# Nanobody mutations at the surface of an HD domain protein

## Sequences and site

Target, an HD domain protein from Eubacteriales (possibly one domain of it): MIEAITLKMIQHSQGNRHDIQHFLKVWVYARTIGLAEKLNDEKQKILEIAALCHDIACPFCRQKDGRALGEDQEREGAKMIPAFLAEFNLTPGEIERIAYLVGHHHHPESIDDLDYQILIEADYLVNADEAGYELNAIVVFGKPFFRTTTGKQILKEMYFKEGAQ

Starting nanobody, 118 residues: EVQLQESGGGLVQAGGSLRLSCAASGSTDFAGQYGWYRQAPGKQREVVAVIFDRALTPYVDSVKGRFTISRDNAKNTVYLQMNSLKPEDTAVYYCNVSSPYGPNSNEWGKGTLVTVSS

Residues are numbered sequentially along each chain, not by an antibody scheme. The starting nanobody covered a target loop containing Gly132, Tyr133 and Glu134, and the following helix bearing Val140 and Phe141. Its CDR2 also reached the target's Gly70, Glu74 and His106, while CDR3 extended to His18. All structures here were computed, and every effect on binding was judged from the modelled interface rather than measured.

## The CDR1 and CDR2 face

Q33F+F52Q+S99P was predicted to boost binding. In CDR1, Gln33 had touched only the target's Tyr133, whereas Phe33 lay along Ala131 through Glu134 and against Ala137, a stretch that plausibly suits a broad nonpolar ring. In CDR2, Gln52 hydrogen-bonded to target Tyr133, which Phe52 had only grazed. CDR3 position 99 went from marginal contact to none that persisted. The nanobody also shifted, forming hydrogen bonds from Tyr37 to target Glu134 and from Ser98 to the backbone of target Gly132. No mutation could be credited alone, and all three were carried forward.

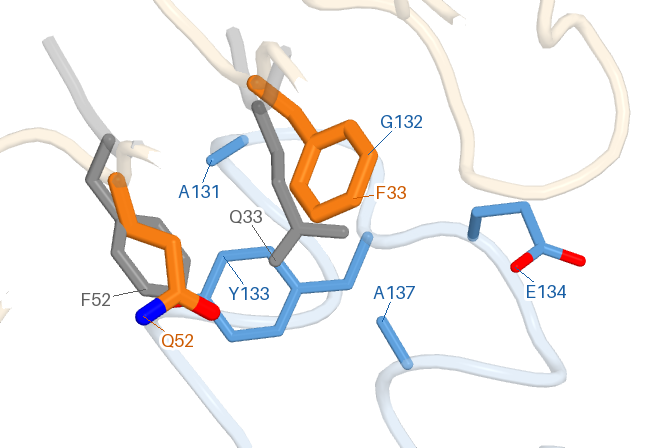
Q33F and F52Q beside target Ala131 to Glu134 and Ala137, with the old binder laid onto the new pose, old side chains gray, new ones orange and target residues blue. Throughout, dashed lines are the polar contacts of just the one model drawn; only those that persist from model to model count as bonds in the text.

With R54N+Y59I, predicted binding was weaker. In the shifted pose, CDR2 Arg54 had formed salt bridges with the target's Asp19 and Asp55 and contacted His22 and His106, although it lay near the like-charged Arg62. The short, neutral Asn54 made no lasting contact, while binder position 59 skimmed target Phe141 before and after. Lost charge pairing was the likelier cause.

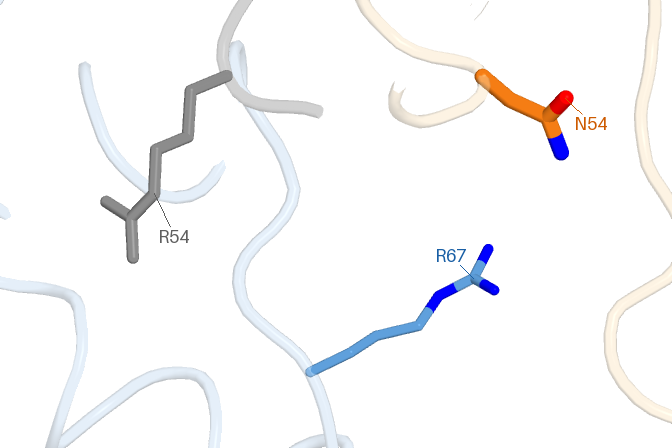
R54N near target Arg67, with the old binder laid onto the new pose.

R54S+Y59M+S98I was expected to be a much weaker binder. The variant had no reliable placement, so its contacts could not be read. Serine could not reproduce the salt bridges of Arg54, and in CDR3 isoleucine removed the hydroxyl of Ser98, the residue bonded to the target's Gly132 backbone.

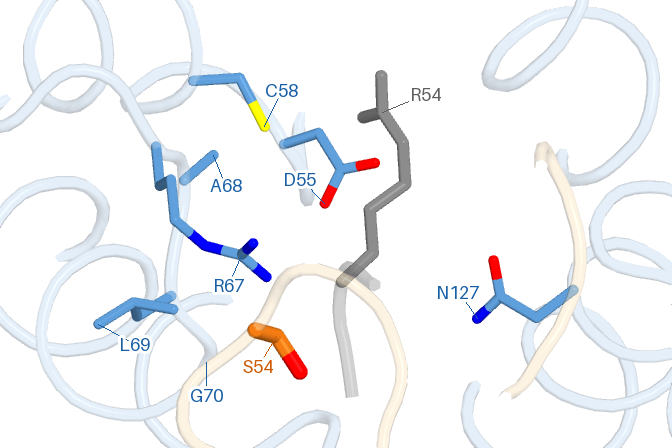
R54S, laid onto the earlier pose, near target Asp55, Cys58 and Arg67 to Gly70.

F33D+D53R was predicted to diminish binding sharply, and its docking was uncertain. Aspartate replaced the binder's Phe33 ring with a negative charge beside target Glu134. In CDR2, Asp53 had lightly touched target Arg67, so arginine there risked a second repulsion.

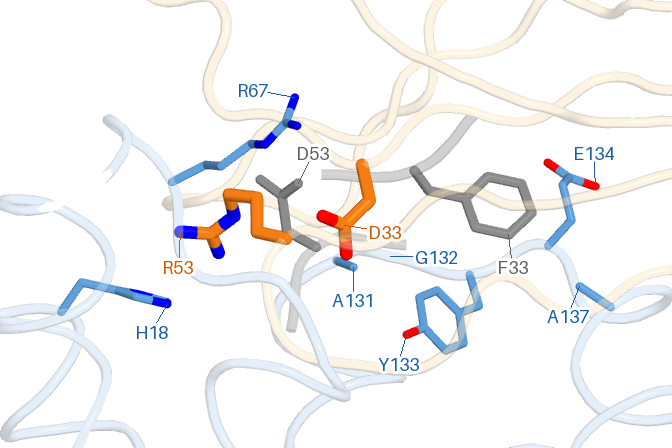
F33D and D53R with target Arg67, Ala131 to Glu134 and Ala137.

Predicted binding was also far weaker for Q52V+L56R, which found no dependable orientation. Valine could not supply the hydrogen bond from the binder's Gln52 to target Tyr133. Leu56, also in CDR2, had rested on target His106, where a long, charged arginine may have been hard to accommodate.

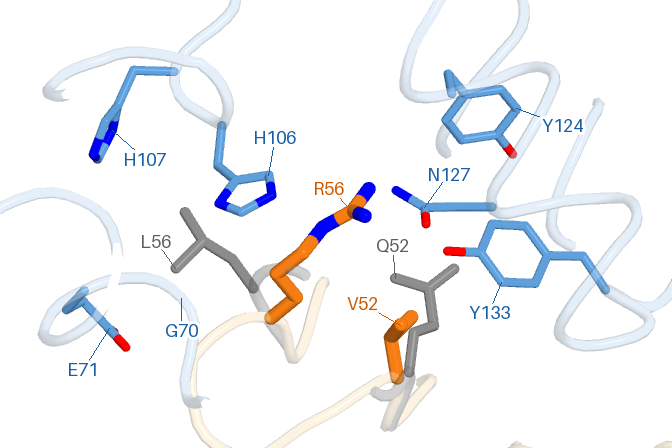
L56R and Q52V, laid onto the earlier pose, near target His106, Asn127 and Tyr133.

F33H+R54K was expected to be a weaker binder. The smaller, more polar His33 kept only Tyr133 of the target residues that Phe33 had covered. Lys54 preserved the positive charge but lost the salt bridges, merely brushing target Gly70 and His106. Both substitutions were conservative, yet each gave up contacts.

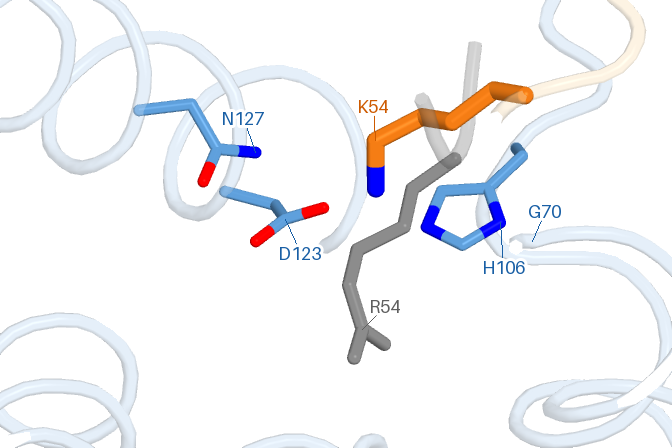
R54K near target Gly70, His106, Asp123 and Asn127, with the old binder laid onto the new pose.

For G32A+D53S, predicted binding was stronger. In CDR1, the added methyl of Ala32 settled against target Ala131, which glycine had scarcely reached. Asp53 had made little contact, whereas Ser53 lay against target Asn127 and hydrogen-bonded to Tyr133 through both backbone and side chain. The binder's Gln52 lost its own hydrogen bond to that tyrosine, while Arg54 gained one to target Gln73 and stayed paired with Asp55. Small, uncharged side chains appeared to fit closely here, and this variant became the best design so far.

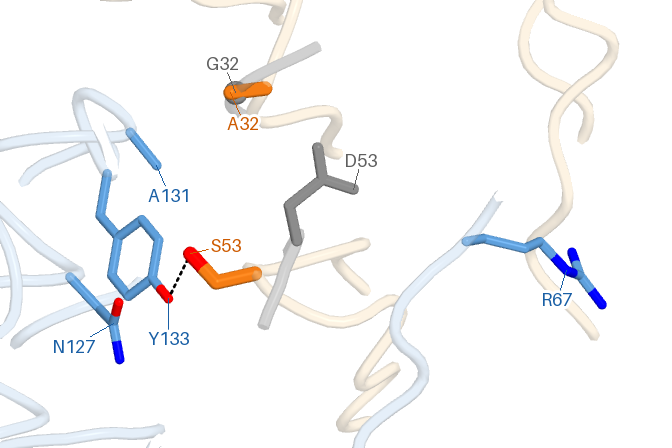
D53S and G32A with target Arg67, Asn127, Ala131 and Tyr133.

## Positions 32, 33 and 54 and their surroundings

R54K+S98R+N104G was predicted to diminish binding greatly and gave no trustworthy complex. Lysine lacks the guanidinium group with which the binder's Arg54 could engage target Asp55 and Gln73 together. Arginine at 98 put a long chain where serine had fitted against target Gly132. CDR3 Asn104 had been only in fleeting contact with target Gln165, making it a less obvious cause.

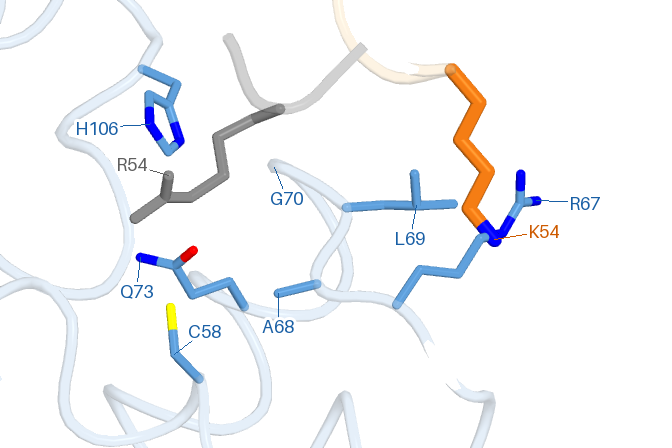
R54K, laid onto the earlier pose, near target Cys58, Gly70, Gln73 and His106.

A32Y+Y59F was expected to be a far weaker binder. Tyr32 still contacted target Ala131, and Phe59 remained at the fringe of target Phe141. However, the binder's Ser53 lost its contact with target Asn127 and its backbone hydrogen bond to Tyr133. The bulky ring at 32 may have disturbed the neighboring CDR2, though the two mutations were not separated.

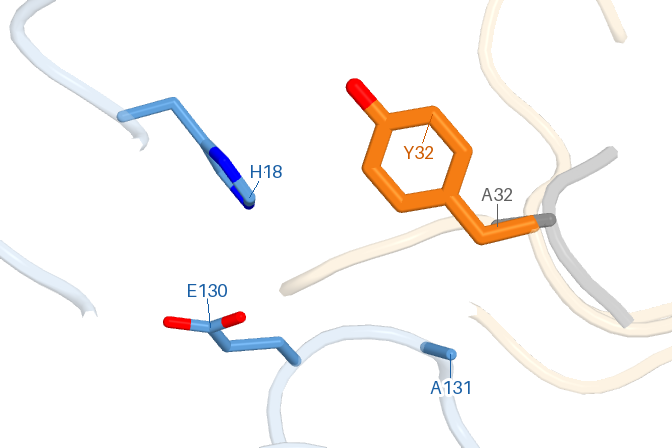
A32Y beside target His18, Glu130 and Ala131.

Predicted binding fell steeply with F33P+R54K, for which no position on the target was convincing. In the best design so far, Phe33 covered the target's Tyr133, Glu134 and Ala137. Proline offered much less surface and restricted the CDR1 backbone, while lysine again altered the residue that bridged target Asp55 and Gln73.

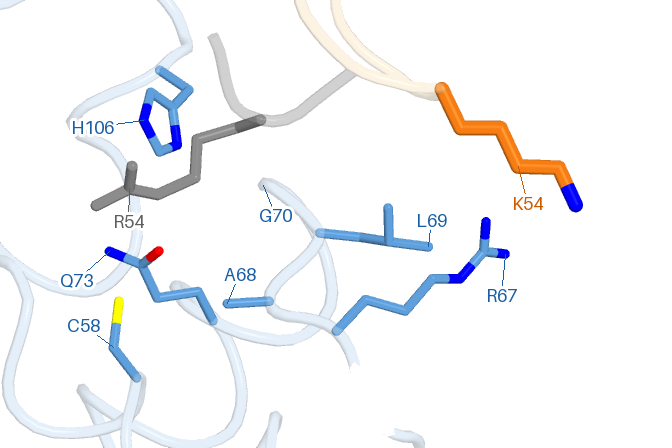
R54K, laid onto the earlier pose, with target Arg67 to Gly70, Gln73 and His106.

F33M+V50W+S98N gave much weaker predicted binding and no settled arrangement. Methionine kept binder position 33 nonpolar but lacked a flat ring. CDR2 Val50 already touched target Phe141, so tryptophan may have overfilled that space. Asn98 could still hydrogen-bond in principle, but with a different reach from the serine at target Gly132.

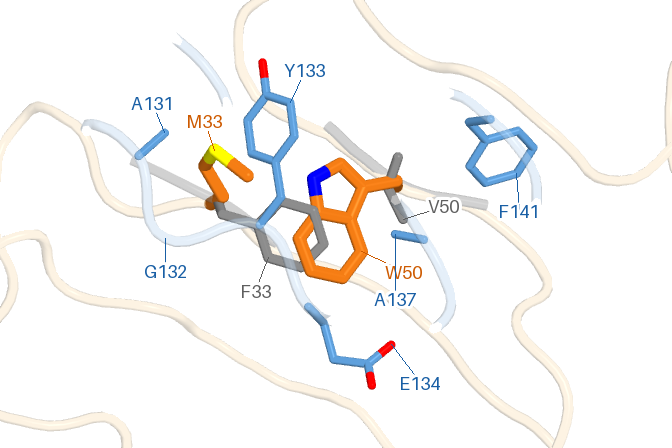
F33M and V50W, laid onto the earlier pose, beside target Tyr133, Glu134, Ala137 and Phe141.

F33N+R54K was likewise expected to be a much weaker binder. Here Lys54 did form salt bridges, with target Asp55 and Asp123, and touched His106, though the bond to Gln73 was gone. Asn33 contacted target Ala131 and Tyr133 but not Glu134 or Ala137. The binder's Val60 also left target Phe141, and its Asn96 left Glu134, while Val47 gained contact with Ala137. Charge pairing at 54 was apparently insufficient when packing elsewhere was reduced.

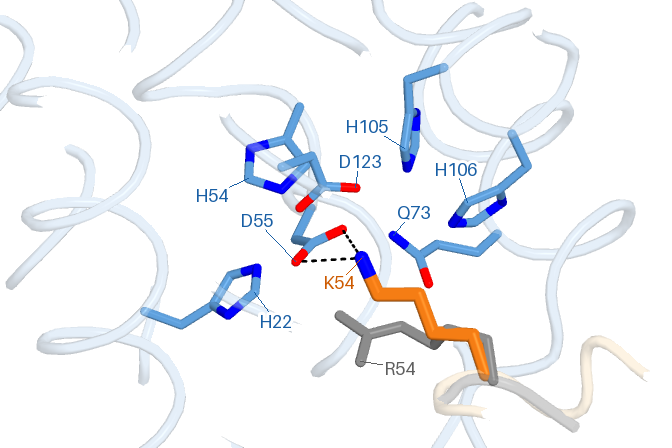
R54K among target His22, Asp55, Gln73, His106 and Asp123.

## CDR3 and the flanking loops

S53I+P58A+S98Y was predicted to diminish binding severely, leaving the binding geometry unresolved. Large side chains replaced two binder serines, Ser53 at target Tyr133 and Ser98 at Gly132, probably crowding that loop from both positions. Alanine also offered less surface than CDR2 Pro58 had presented to target Phe141.

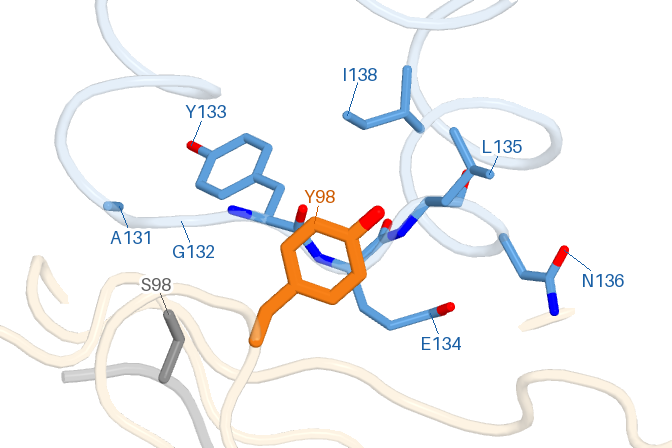
S98Y, laid onto the earlier pose, beside target Ala131 to Asn136.

With S98I+Y101F, predicted binding was far weaker and the placement unreliable. CDR3 Tyr101 had lain against the target's His18 and Glu130, and phenylalanine kept its ring while removing only the hydroxyl. Isoleucine at 98 was the more drastic change, putting a branched hydrocarbon against the target's Gly132 backbone, but either could have contributed.

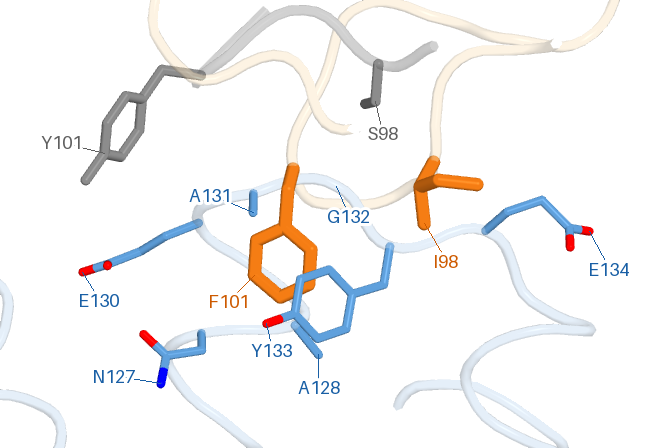
Y101F and S98I, laid onto the earlier pose, near target Glu130 to Glu134.

N96S+Y101I was expected to be a much weaker binder, again without a credible complex. CDR3 Asn96 had contacted target Glu134, which the shorter serine might not reach. Isoleucine removed the aromatic face that Tyr101 had offered to target His18 and Glu130.

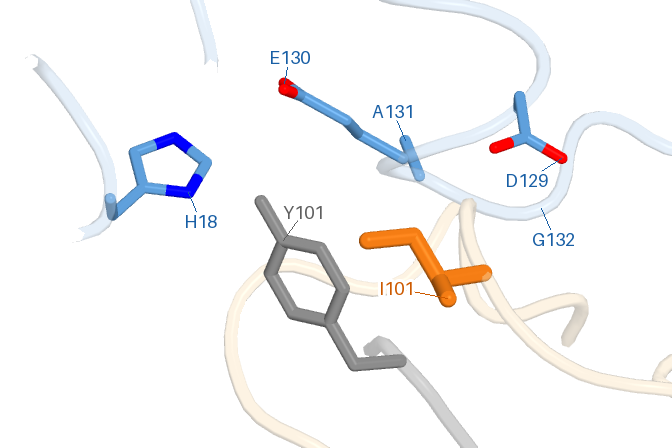
Y101I, laid onto the earlier pose, near target His18, Glu130 and Ala131.

A32D+R54E+S98R was predicted to cause a large drop in binding, and the nanobody could not be positioned with confidence. Glu54 reversed the charge facing target Asp55, probably turning attraction into repulsion. The other mutations placed charges where the binder's small Ala32 and Ser98 had met target Ala131 and Gly132.

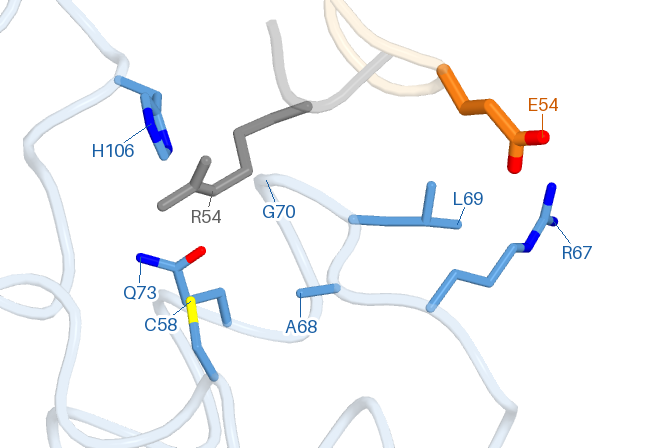
R54E, laid onto the earlier pose, near target Cys58, Gly70, Gln73 and His106.

Predicted binding was much weaker for V50L+Y101L, whose docking was also uncertain. Leucine lengthened the binder's Val50 against target Phe141 and replaced the Tyr101 ring beside target His18 and Glu130. Both new side chains were hydrophobic, suggesting that shape mattered, although the earlier contacts did not explain so large a loss.

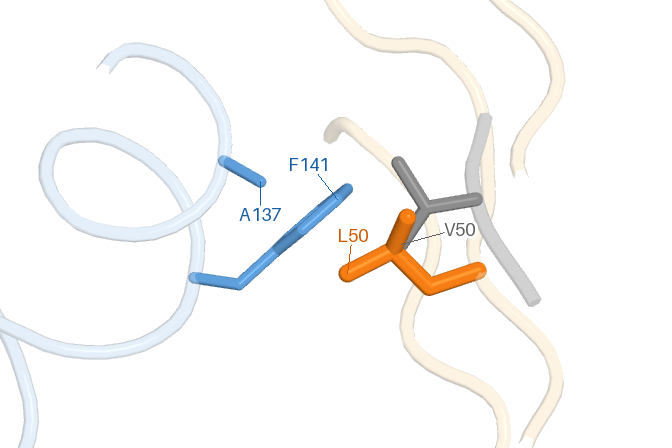
V50L beside target Ala137 and Phe141.

S53V+S98L was predicted to diminish binding markedly and produced no well-defined complex. Both binder serines had hydrogen-bonded to the target loop, at Tyr133 and Gly132 respectively. Their replacements were larger and had no hydroxyl, so lost polar contacts and crowding were both plausible causes.

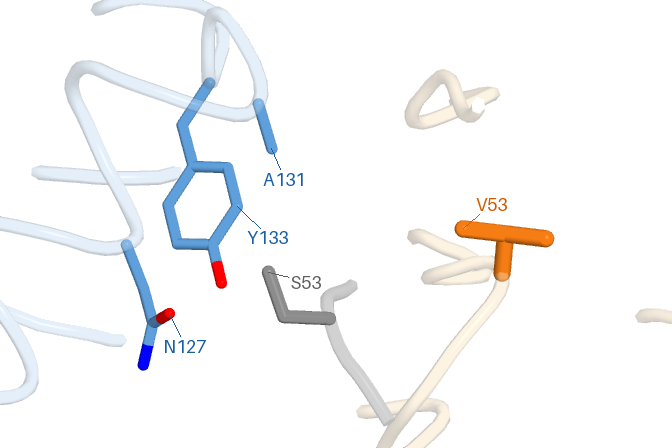
S53V, laid onto the earlier pose, with target Asn127, Ala131 and Tyr133.

## The resulting design

The best design overall carried G32A+Q33F+F52Q+D53S+S99P. It was expected to be a much stronger binder than the starting nanobody, and its interface was modelled with confidence.

Its sequence: EVQLQESGGGLVQAGGSLRLSCAASGSTDFAAFYGWYRQAPGKQREVVAVIQSRALTPYVDSVKGRFTISRDNAKNTVYLQMNSLKPEDTAVYYCNVSPPYGPNSNEWGKGTLVTVSS

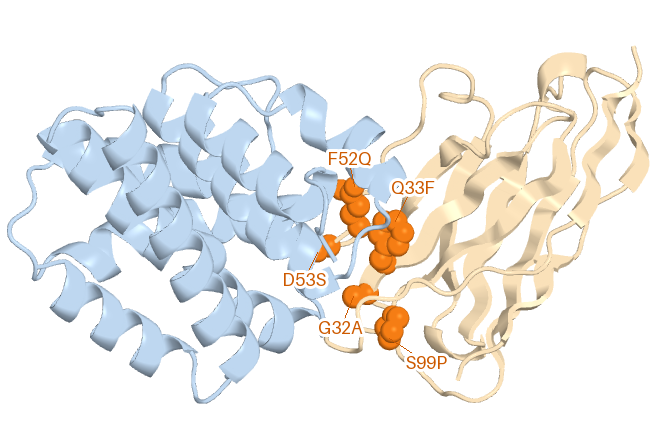
The whole final complex, with the target pale blue, the binder pale orange and side chains that differ from the start as orange spheres.

## What the target favors

The predictions favored close coverage of the target's Ala131 to Glu134 segment. Mutations were always combined, so each positional preference is an inference. On the binder, the favored residues were a nonpolar aromatic, Phe33, over target Tyr133, Glu134 and Ala137, and a small Ala32 against Ala131. Small hydroxyl-bearing residues suited the loop's hydrogen-bonding groups, with Ser53 at target Tyr133 and Ser98 at the Gly132 backbone. The binder's Gln52 added contact with target Tyr133, its Asn106 bonded to Gly132, and its Tyr37, Asn96 and Trp108 surrounded Glu134.

Around this center, the models favored the long, positive Arg54 reaching target Asp55 and Gln73, and the aromatic Tyr101 beside target His18 and Glu130. Compact nonpolar residues, the binder's Val47, Val50, Pro58 and Val60, covered target Phe141.

The predictions argued against larger or charged side chains at binder positions 32, 53 and 98, and against enlarging Val50. Every variant that replaced Phe33, Arg54 or Tyr101 had weaker predicted binding, even with relatives as close as lysine for arginine or phenylalanine for tyrosine.